Engineer: The target is the tRNA threonylcarbamoyladenosine biosynthesis protein TsaE from Legionellales: MNNIKIDLPCVQECERWAEKFASVLPNQAILTFKGEIGVGKTTFIRAMLRAKGVVGSIKSPTFALVETYNISSGSIHHFDLYRIADEQELELIGFRDYFVDSICCIEWPEKAPNYLLYTDIQFMFTLGEKGARRMIAHAFTERGFIILAHLVN

The starting minibinder is: DEDLTPKEFKKFVKEEFKEAIEEYEEGKIKSSVEKVVTLKGKEYTVILDFDLEAGKKTLQLIPNN

Computed backbone of the complex, before any changes:
């Protein structure tokens, strides 16, 4: 399965990669983002949203369950599952319905283990030396493979 | 009294955003609305925020104990 390792020595590189990823992303994809608090997941997602045409203030989803952005090419849903107490809460709000005809960016996807099978690409962020980060992108579906193939070409 | 199913909750959120945006455009409320709902017997505070310039809608679901 395709595994792409990307070094992110500074925030500018994180934003550059996020912009590149946004340029190859189709209008439907399920993206999960794993890593410790403060490692750079939201920074990457914010840069990607900006590159997809989101304007105005993009705030941290500190207590938000989902932020939905409507752009000309469709909808993007940004989930932060950090504060959910039980995966069953997601079932009550119809979490799967958000996966249809949209891009979903899901932080803390391990809070929803029964939904991991829908993941196209998982991003794992880790902290390296001198505040540098590393991002590992792992494709799980044919859609994910195609996206990553375009990203590196 | 009213215990919403997931499908009913999704419809509720969609309709509440529509109404809130209309009232905001008429100058009647701010761009944030708070409602209380029951989902599968448990009470939640639902906070709906929006930013029309950004095309953004935010949903928070806060358990009420």
């Amino acid at each position: 399965m395709n595994n792409i390792k990307i070094d992110l020595p500074c925030v500018q590189e994180c934003e550059r990669w996020a912009e590149k990823f946004a340029s190859v992303l189709p209008n439907q994809a399920i993206l999960t983002f794993k890593g410790e608090i403060g490692v750079g997941k939201t920074t990457f997602i914010r840069a990607m949203l900006r590159a997809k045409g989101v304007v105005g203030s993009i705030k941290s989803p500190t207590f938000a369950l989902v932020e939905t952005y409507n752009i000309s090419s469709g909808s993007i849903h940004h989930f932060d599952l950090y504060r959910i107490a039980d995966e069953q809460e997601l079932e009550l709000i119809g979490f799967r319905d958000y996966f249809v005809d949209s891009i979903c960016c899901i932080e803390w996807p391990e809070k929803a283990p029964n939904y991991l099978l829908y993941t196209d690409i998982q991003f794992m962020f880790t902290l390296g030396e001198k505040g540098a980060r590393r991002m590992i992108a792992h494709a799980f579906t044919e859609r994910g493979f195609i996206i990553l193939a375009h990203l590196v070409n | 009294d009213e215990d919403l199913t997931p499908k009913e909750f999704k419809k509720f959120v969609k309709e509440e955003f529509k109404e809130a945006i209309e009232e905001y455009e008429e100058g009647k409320i701010k761009s944030s609305v708070e409602k209380v709902v029951t989902l599968k017997g448990k009470e939640y505070t639902v906070i709906l925020d929006f930013d029309l310039e950004a095309g953004k809608k935010t949903l928070q679901l806060i358990p009420n104990n």

Analyst: All structures and outcomes here are computational predictions about the interface, not measurements.

Engineer: Explain what L39A, in the binder's first strand, does to binding.

Analyst: It is predicted to impair binding relative to the starting design, our reference. Binder L39 rests against L92 on a target helix, and with alanine the complex cannot be placed reliably. A methyl group probably covers too little of that leucine.

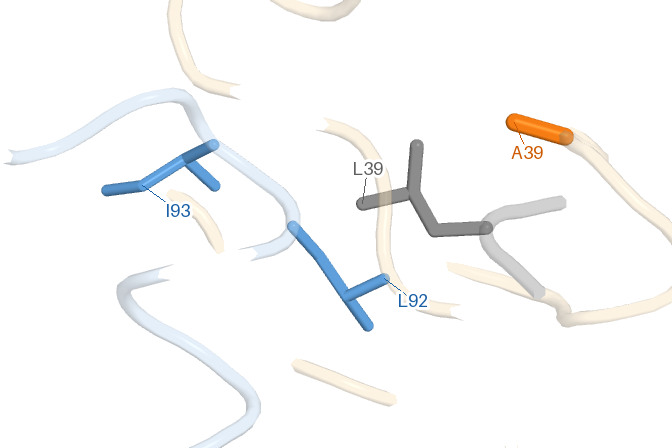
L39A overlaid on the reference pose near target L92 and I93, with the old side chain gray, the new one orange and target residues blue. Dashes in these pictures mark polar contacts in a single prediction; the text counts only contacts that most of the models share.

Engineer: After K56F and K57N together, in the third strand, how well does the binder bind?

Analyst: Probably less well, according to the prediction. In the reference, K56 lies against target Y69, while K57 touches target T68 and pairs with its backbone. The variant has no dependable pose. Asparagine is a poor strand former and might unsettle that pairing, but either mutation could be responsible.

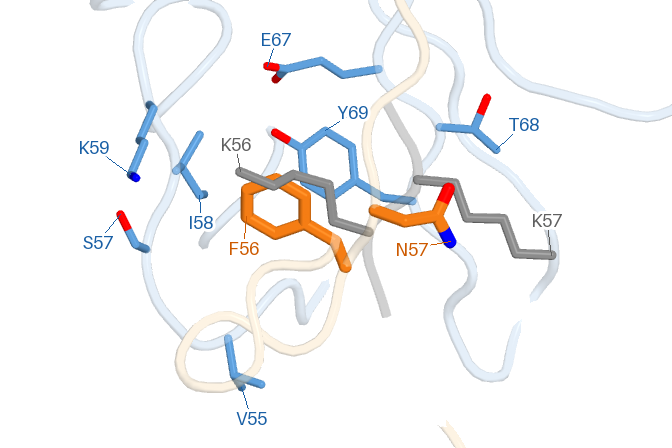
K56F and K57N overlaid on the reference pose near target E67, T68 and Y69.

Engineer: Suppose I introduce K10L in the first helix and E43G in the second strand. What happens?

Analyst: Predicted binding decreases, and the docking becomes uncertain. Binder K10 forms a salt bridge with target D97, which leucine cannot do. E43 has no consistent target contact, but glycine could loosen its strand, so the blame cannot be assigned.

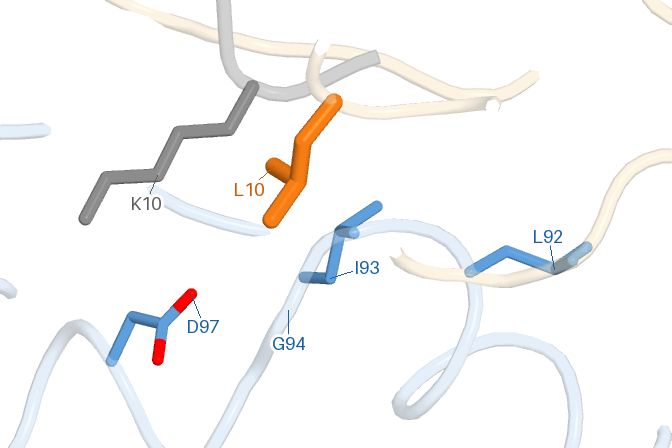
K10L near target I93, G94 and D97.

Engineer: Does L59H, in the third strand, sacrifice binding strength?

Analyst: Yes, predicted strength is sacrificed. L59 makes backbone hydrogen bonds to target L65 and V66 and lays its side chain on V66. No convincing complex emerges with histidine, whose polar ring may suit that greasy spot poorly.

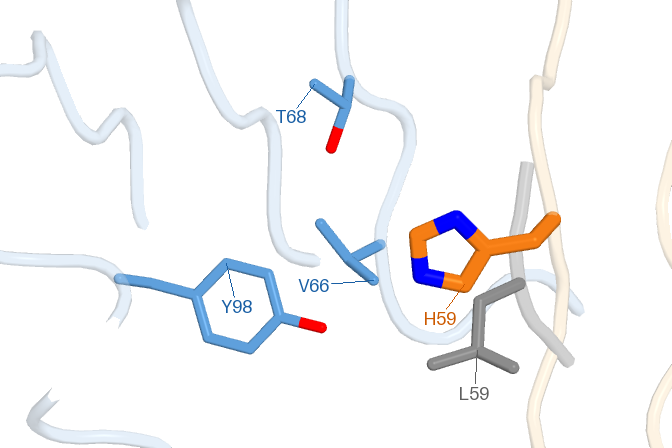
L59H overlaid on the reference pose near target V66, T68 and Y98.

Engineer: Claim: the Y44N variant, altered in the second strand, and the reference bind about equally. True or false?

Analyst: False; the variant is expected to bind worse, and its placement is unclear. Y44 only grazes target E89 and L92, so direct contact explains little. The ring may also support the binder's own fold.

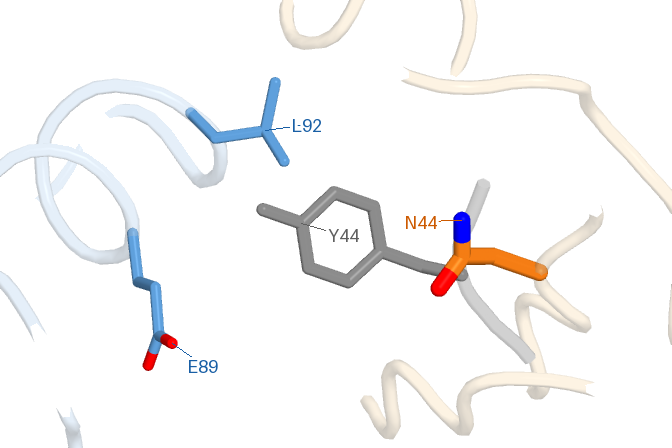
Y44N near target E89 and L92.

Engineer: State how L59V alters the interaction.

Analyst: The modelled interaction is diminished, with no trustworthy pose. Valine is hydrophobic and favors strands, yet it does not stand in for leucine against target V66. Together with histidine, this suggests that reach and shape matter as well as greasiness.

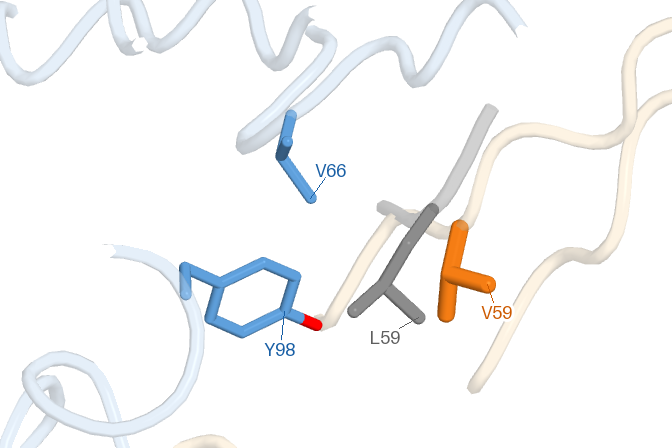
L59V overlaid on the reference pose near target V66 and Y98.

Engineer: What does D51T, in the second strand, do to binding?

Analyst: It impairs predicted binding and leaves the pose unresolved. Binder D51 has no lasting contact with the target, so the contacts don't explain this one.

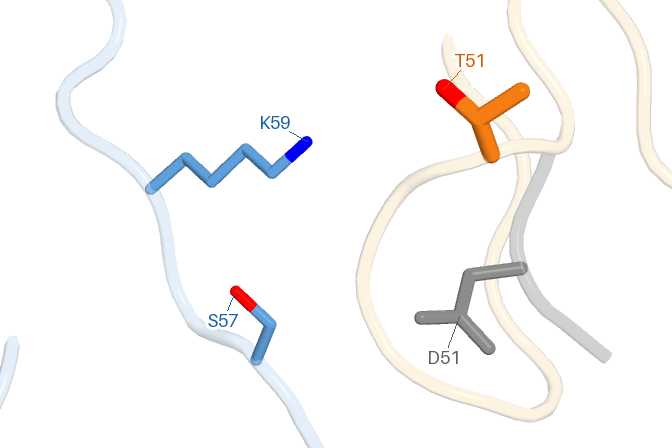
D51T overlaid on the reference pose near target S57 and K59.

Engineer: How well does the binder bind after E53M, in the loop before the third strand?

Analyst: Less well than before, by the prediction. E53 just brushes target V55, and the methionine variant settles on no clear position. It trades a charge for a nonpolar side chain, but such faint contact offers no firm explanation.

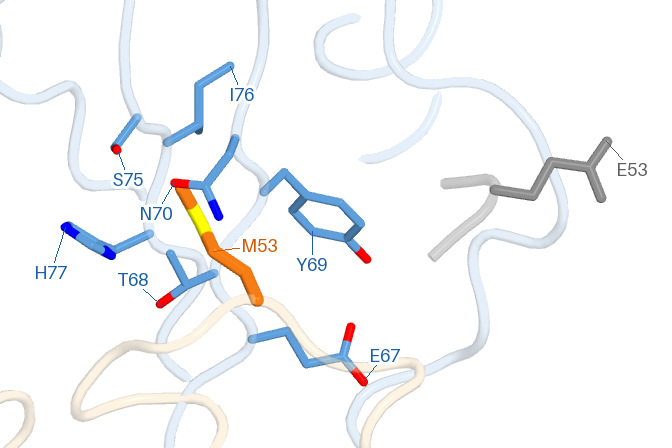
E53M overlaid on the reference pose near target Y69, N70 and H77.

Engineer: What happens if I introduce T58H in the third strand?

Analyst: Computed binding decreases. Binder T58 sits against target E67, in the middle of the paired strands, and with histidine the arrangement is in doubt. Threonine's compact, branched side chain favors a strand, and a larger ring may fit less comfortably.

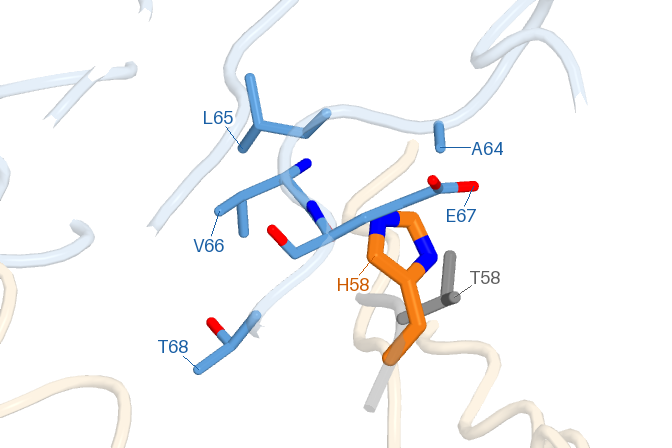
T58H overlaid on the reference pose near target A64, V66 and E67.

Engineer: Does F9L, in the first helix, cost binding strength?

Analyst: Yes, in the prediction it does, and no reliable pose remains. Binder F9 presses on target I93. Leucine is hydrophobic too, but it may fill that space less fully than the broad aromatic ring.

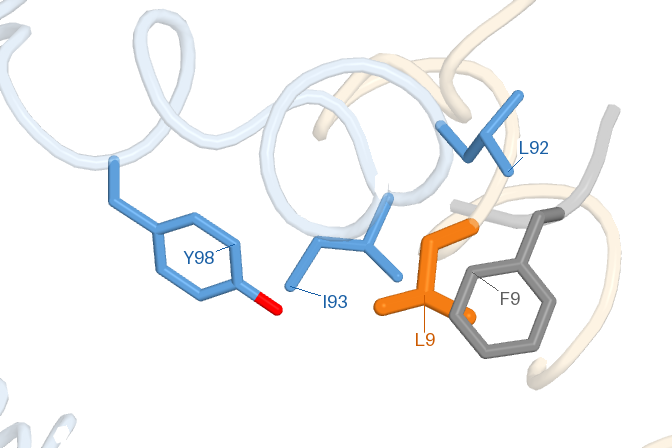
F9L overlaid on the reference pose near target L92, I93 and Y98.

Engineer: True or false: L61Y, in the third strand, binds about as well as the reference.

Analyst: False; it is predicted to bind worse. L61 lightly touches target L65 and I93, both nonpolar. The variant cannot be docked with confidence, perhaps because tyrosine is too bulky or polar there.

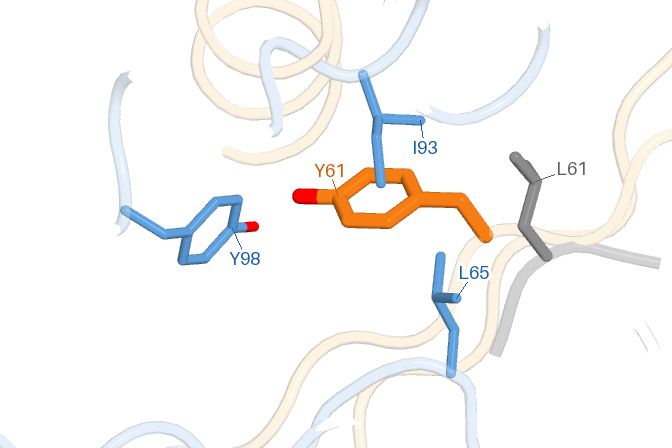
L61Y overlaid on the reference pose near target L65, I93 and Y98.

Engineer: How do L39I and L59T together alter the interaction?

Analyst: The predicted interaction is diminished, and the pose is uncertain. The leucines that meet target L92 and V66 both give way to residues that branch next to the backbone. Threonine's shortness echoes L59V, but this pair doesn't separate the two effects. The starting design remains the reference.

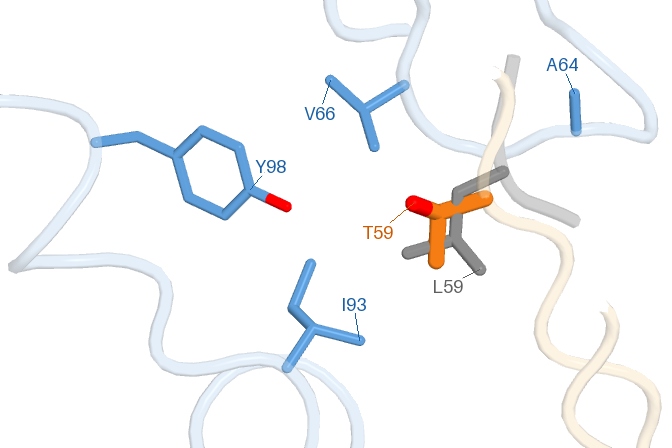
L59T near target A64, V66, I93 and Y98.

Engineer: Explain what K57Q, in the third strand, does to binding.

Analyst: It enhances predicted binding and becomes the reference. Like lysine, Q57 pairs with the backbone of target T68 and rests against that residue. The differences lie elsewhere: binder L61 now packs against target E89 and L92, while binder K40 leaves L92. Glutamine may let the binder seat a little differently, though its own contacts don't show why.

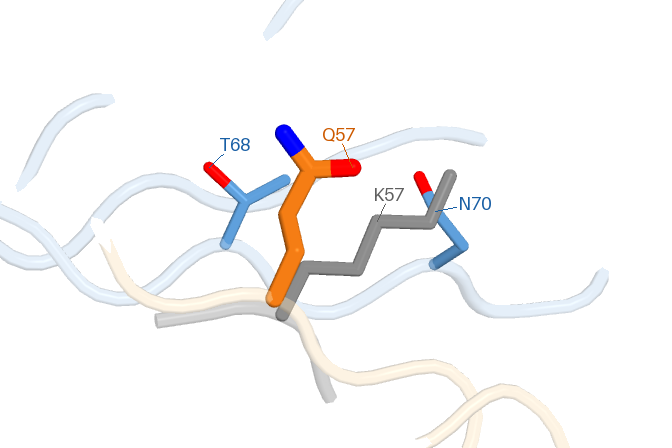
K57Q near target T68 and N70.

Engineer: After adding G55N at the start of the third strand, how well does it bind?

Analyst: Probably about as well as before, the prediction says. N55 keeps glycine's backbone hydrogen bond to target N70 and adds side-chain packing there, but binder Q57 stops packing on target T68. The gain and loss may cancel. The reference keeps G55.

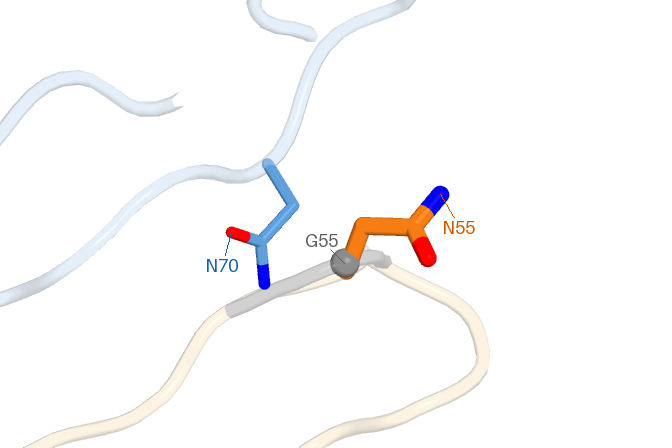
G55N near target N70.

Engineer: Suppose I add F9N and L39I to the reference. What happens?

Analyst: Predicted binding decreases, without a credible pose. In this reference, F9 covers target L92 and I93, and L39 also meets L92. A small polar asparagine seems ill suited to that hydrophobic patch, but L39I comes with it, so neither can be singled out.

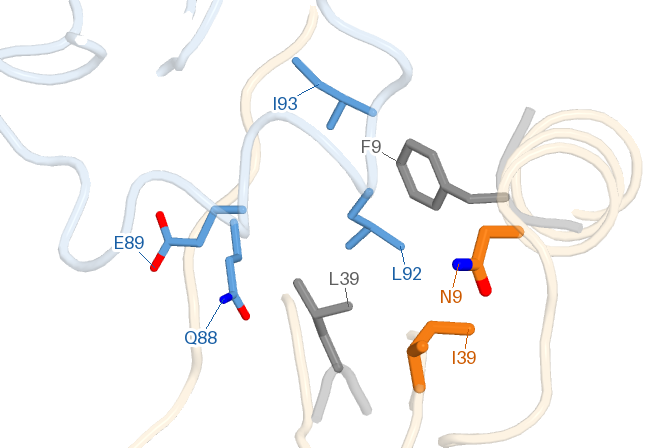
F9N and L39I overlaid on the reference pose near target Q88, E89, L92 and I93.

Engineer: Does G55E sacrifice binding strength?

Analyst: Yes, modelled strength falls. E55 holds the backbone hydrogen bond to target N70 and packs against it, as asparagine does. However, binder L61 loses target E89 and L92, and binder K40 returns to L92. That reverses the shift seen with K57Q, hinting that the seating of L61 matters.

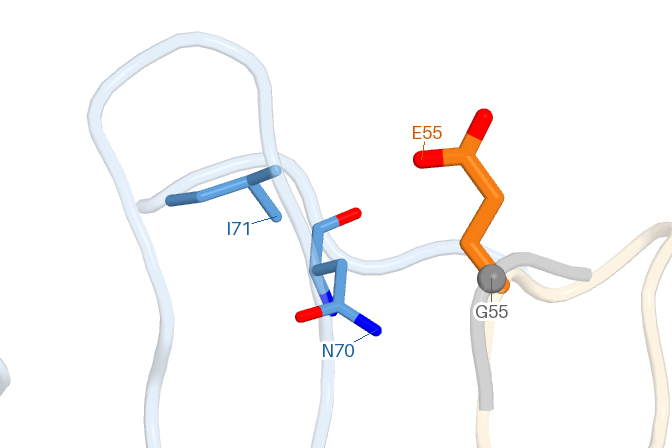
G55E near target N70 and I71.

Engineer: Claim: adding L39Y gives a variant that binds about as well as the reference. True or false?

Analyst: False; it is predicted to bind far better and becomes the reference. Leucine touches only target L92. Y39 spreads across target Q88, E91 and L92, hydrogen bonds to E91, and makes a backbone hydrogen bond to Q88. Binder Y44 also gains a hydrogen bond to Q88 and packing on L92. Tyrosine seems to suit this mixed surface, offering a ring for the leucine and a hydroxyl for its polar surroundings. Alanine offers neither.

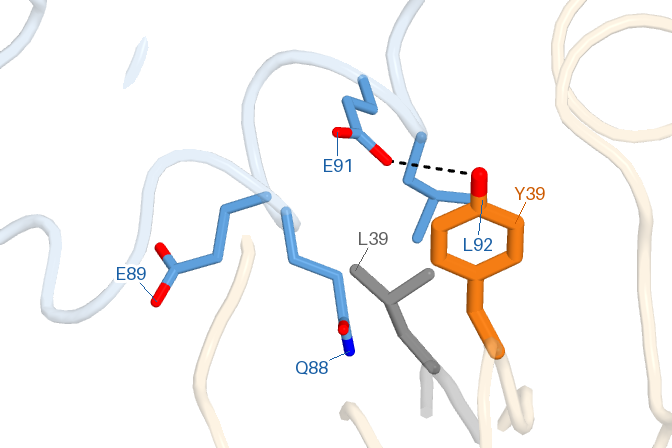
L39Y near target Q88, E89, E91 and L92.

Engineer: State how adding G55N and Q57R together alters the interaction.

Analyst: The predicted interaction is enhanced, and both mutations are kept. N55 retains the backbone hydrogen bond to target N70 and adds packing there. R57 preserves both pairing and packing with target T68. Earlier, N55 alongside glutamine came at the cost of that packing, so the longer arginine may allow both. Q57R is never tried alone, though, so the credit belongs to the pair.

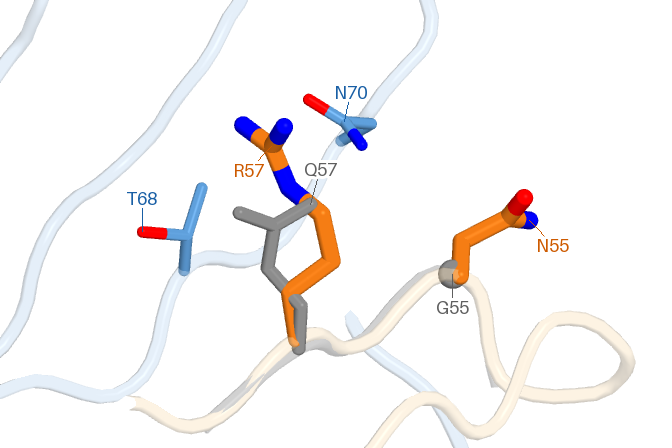
Q57R and G55N near target T68 and N70.

Engineer: Which design is best overall?

Analyst: That last variant, carrying L39Y, G55N and K57R relative to the start. It has a confidently modelled interface and is predicted to bind far better than the starting design: DEDLTPKEFKKFVKEEFKEAIEEYEEGKIKSSVEKVVTYKGKEYTVILDFDLEANKRTLQLIPNN

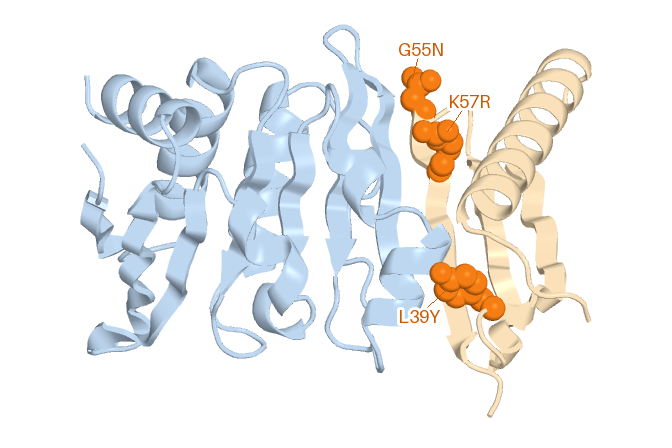
The final complex, with the target pale blue, the binder pale orange and side chains that differ from the start as orange spheres.

Engineer: What does this target want from a binder?

Analyst: The predictions favor a binder that grips two neighboring surfaces. One is the target strand from L65 to N70, paired through the backbone of binder positions 55, 57 and 59. They favor leucine at 59, against target V66 and I93, threonine at 58, and asparagine at 55 combined with arginine at 57. Binder K56 and Q60 add packing along this edge.

The other is the helical surface around target L92 and I93, covered by binder P6, F9, Y39, Y44 and L61. Here the predictions favor aromatic rings at 9, 39 and 44 and leucine at 61. Tyrosine at 39 brings the standout gain, apparently by joining packing with hydrogen bonds to target Q88 and E91. At the rim, binder lysines 10 and 40 form salt bridges with target D97 and E91.

The predictions disfavor smaller side chains at 9, 39 and 44, histidine at 58, histidine or valine at 59, tyrosine at 61 and glutamate at 55. Even D51T and E53M, at positions with little or no target contact, fare worse in the starting design, so such positions should not be assumed free to change.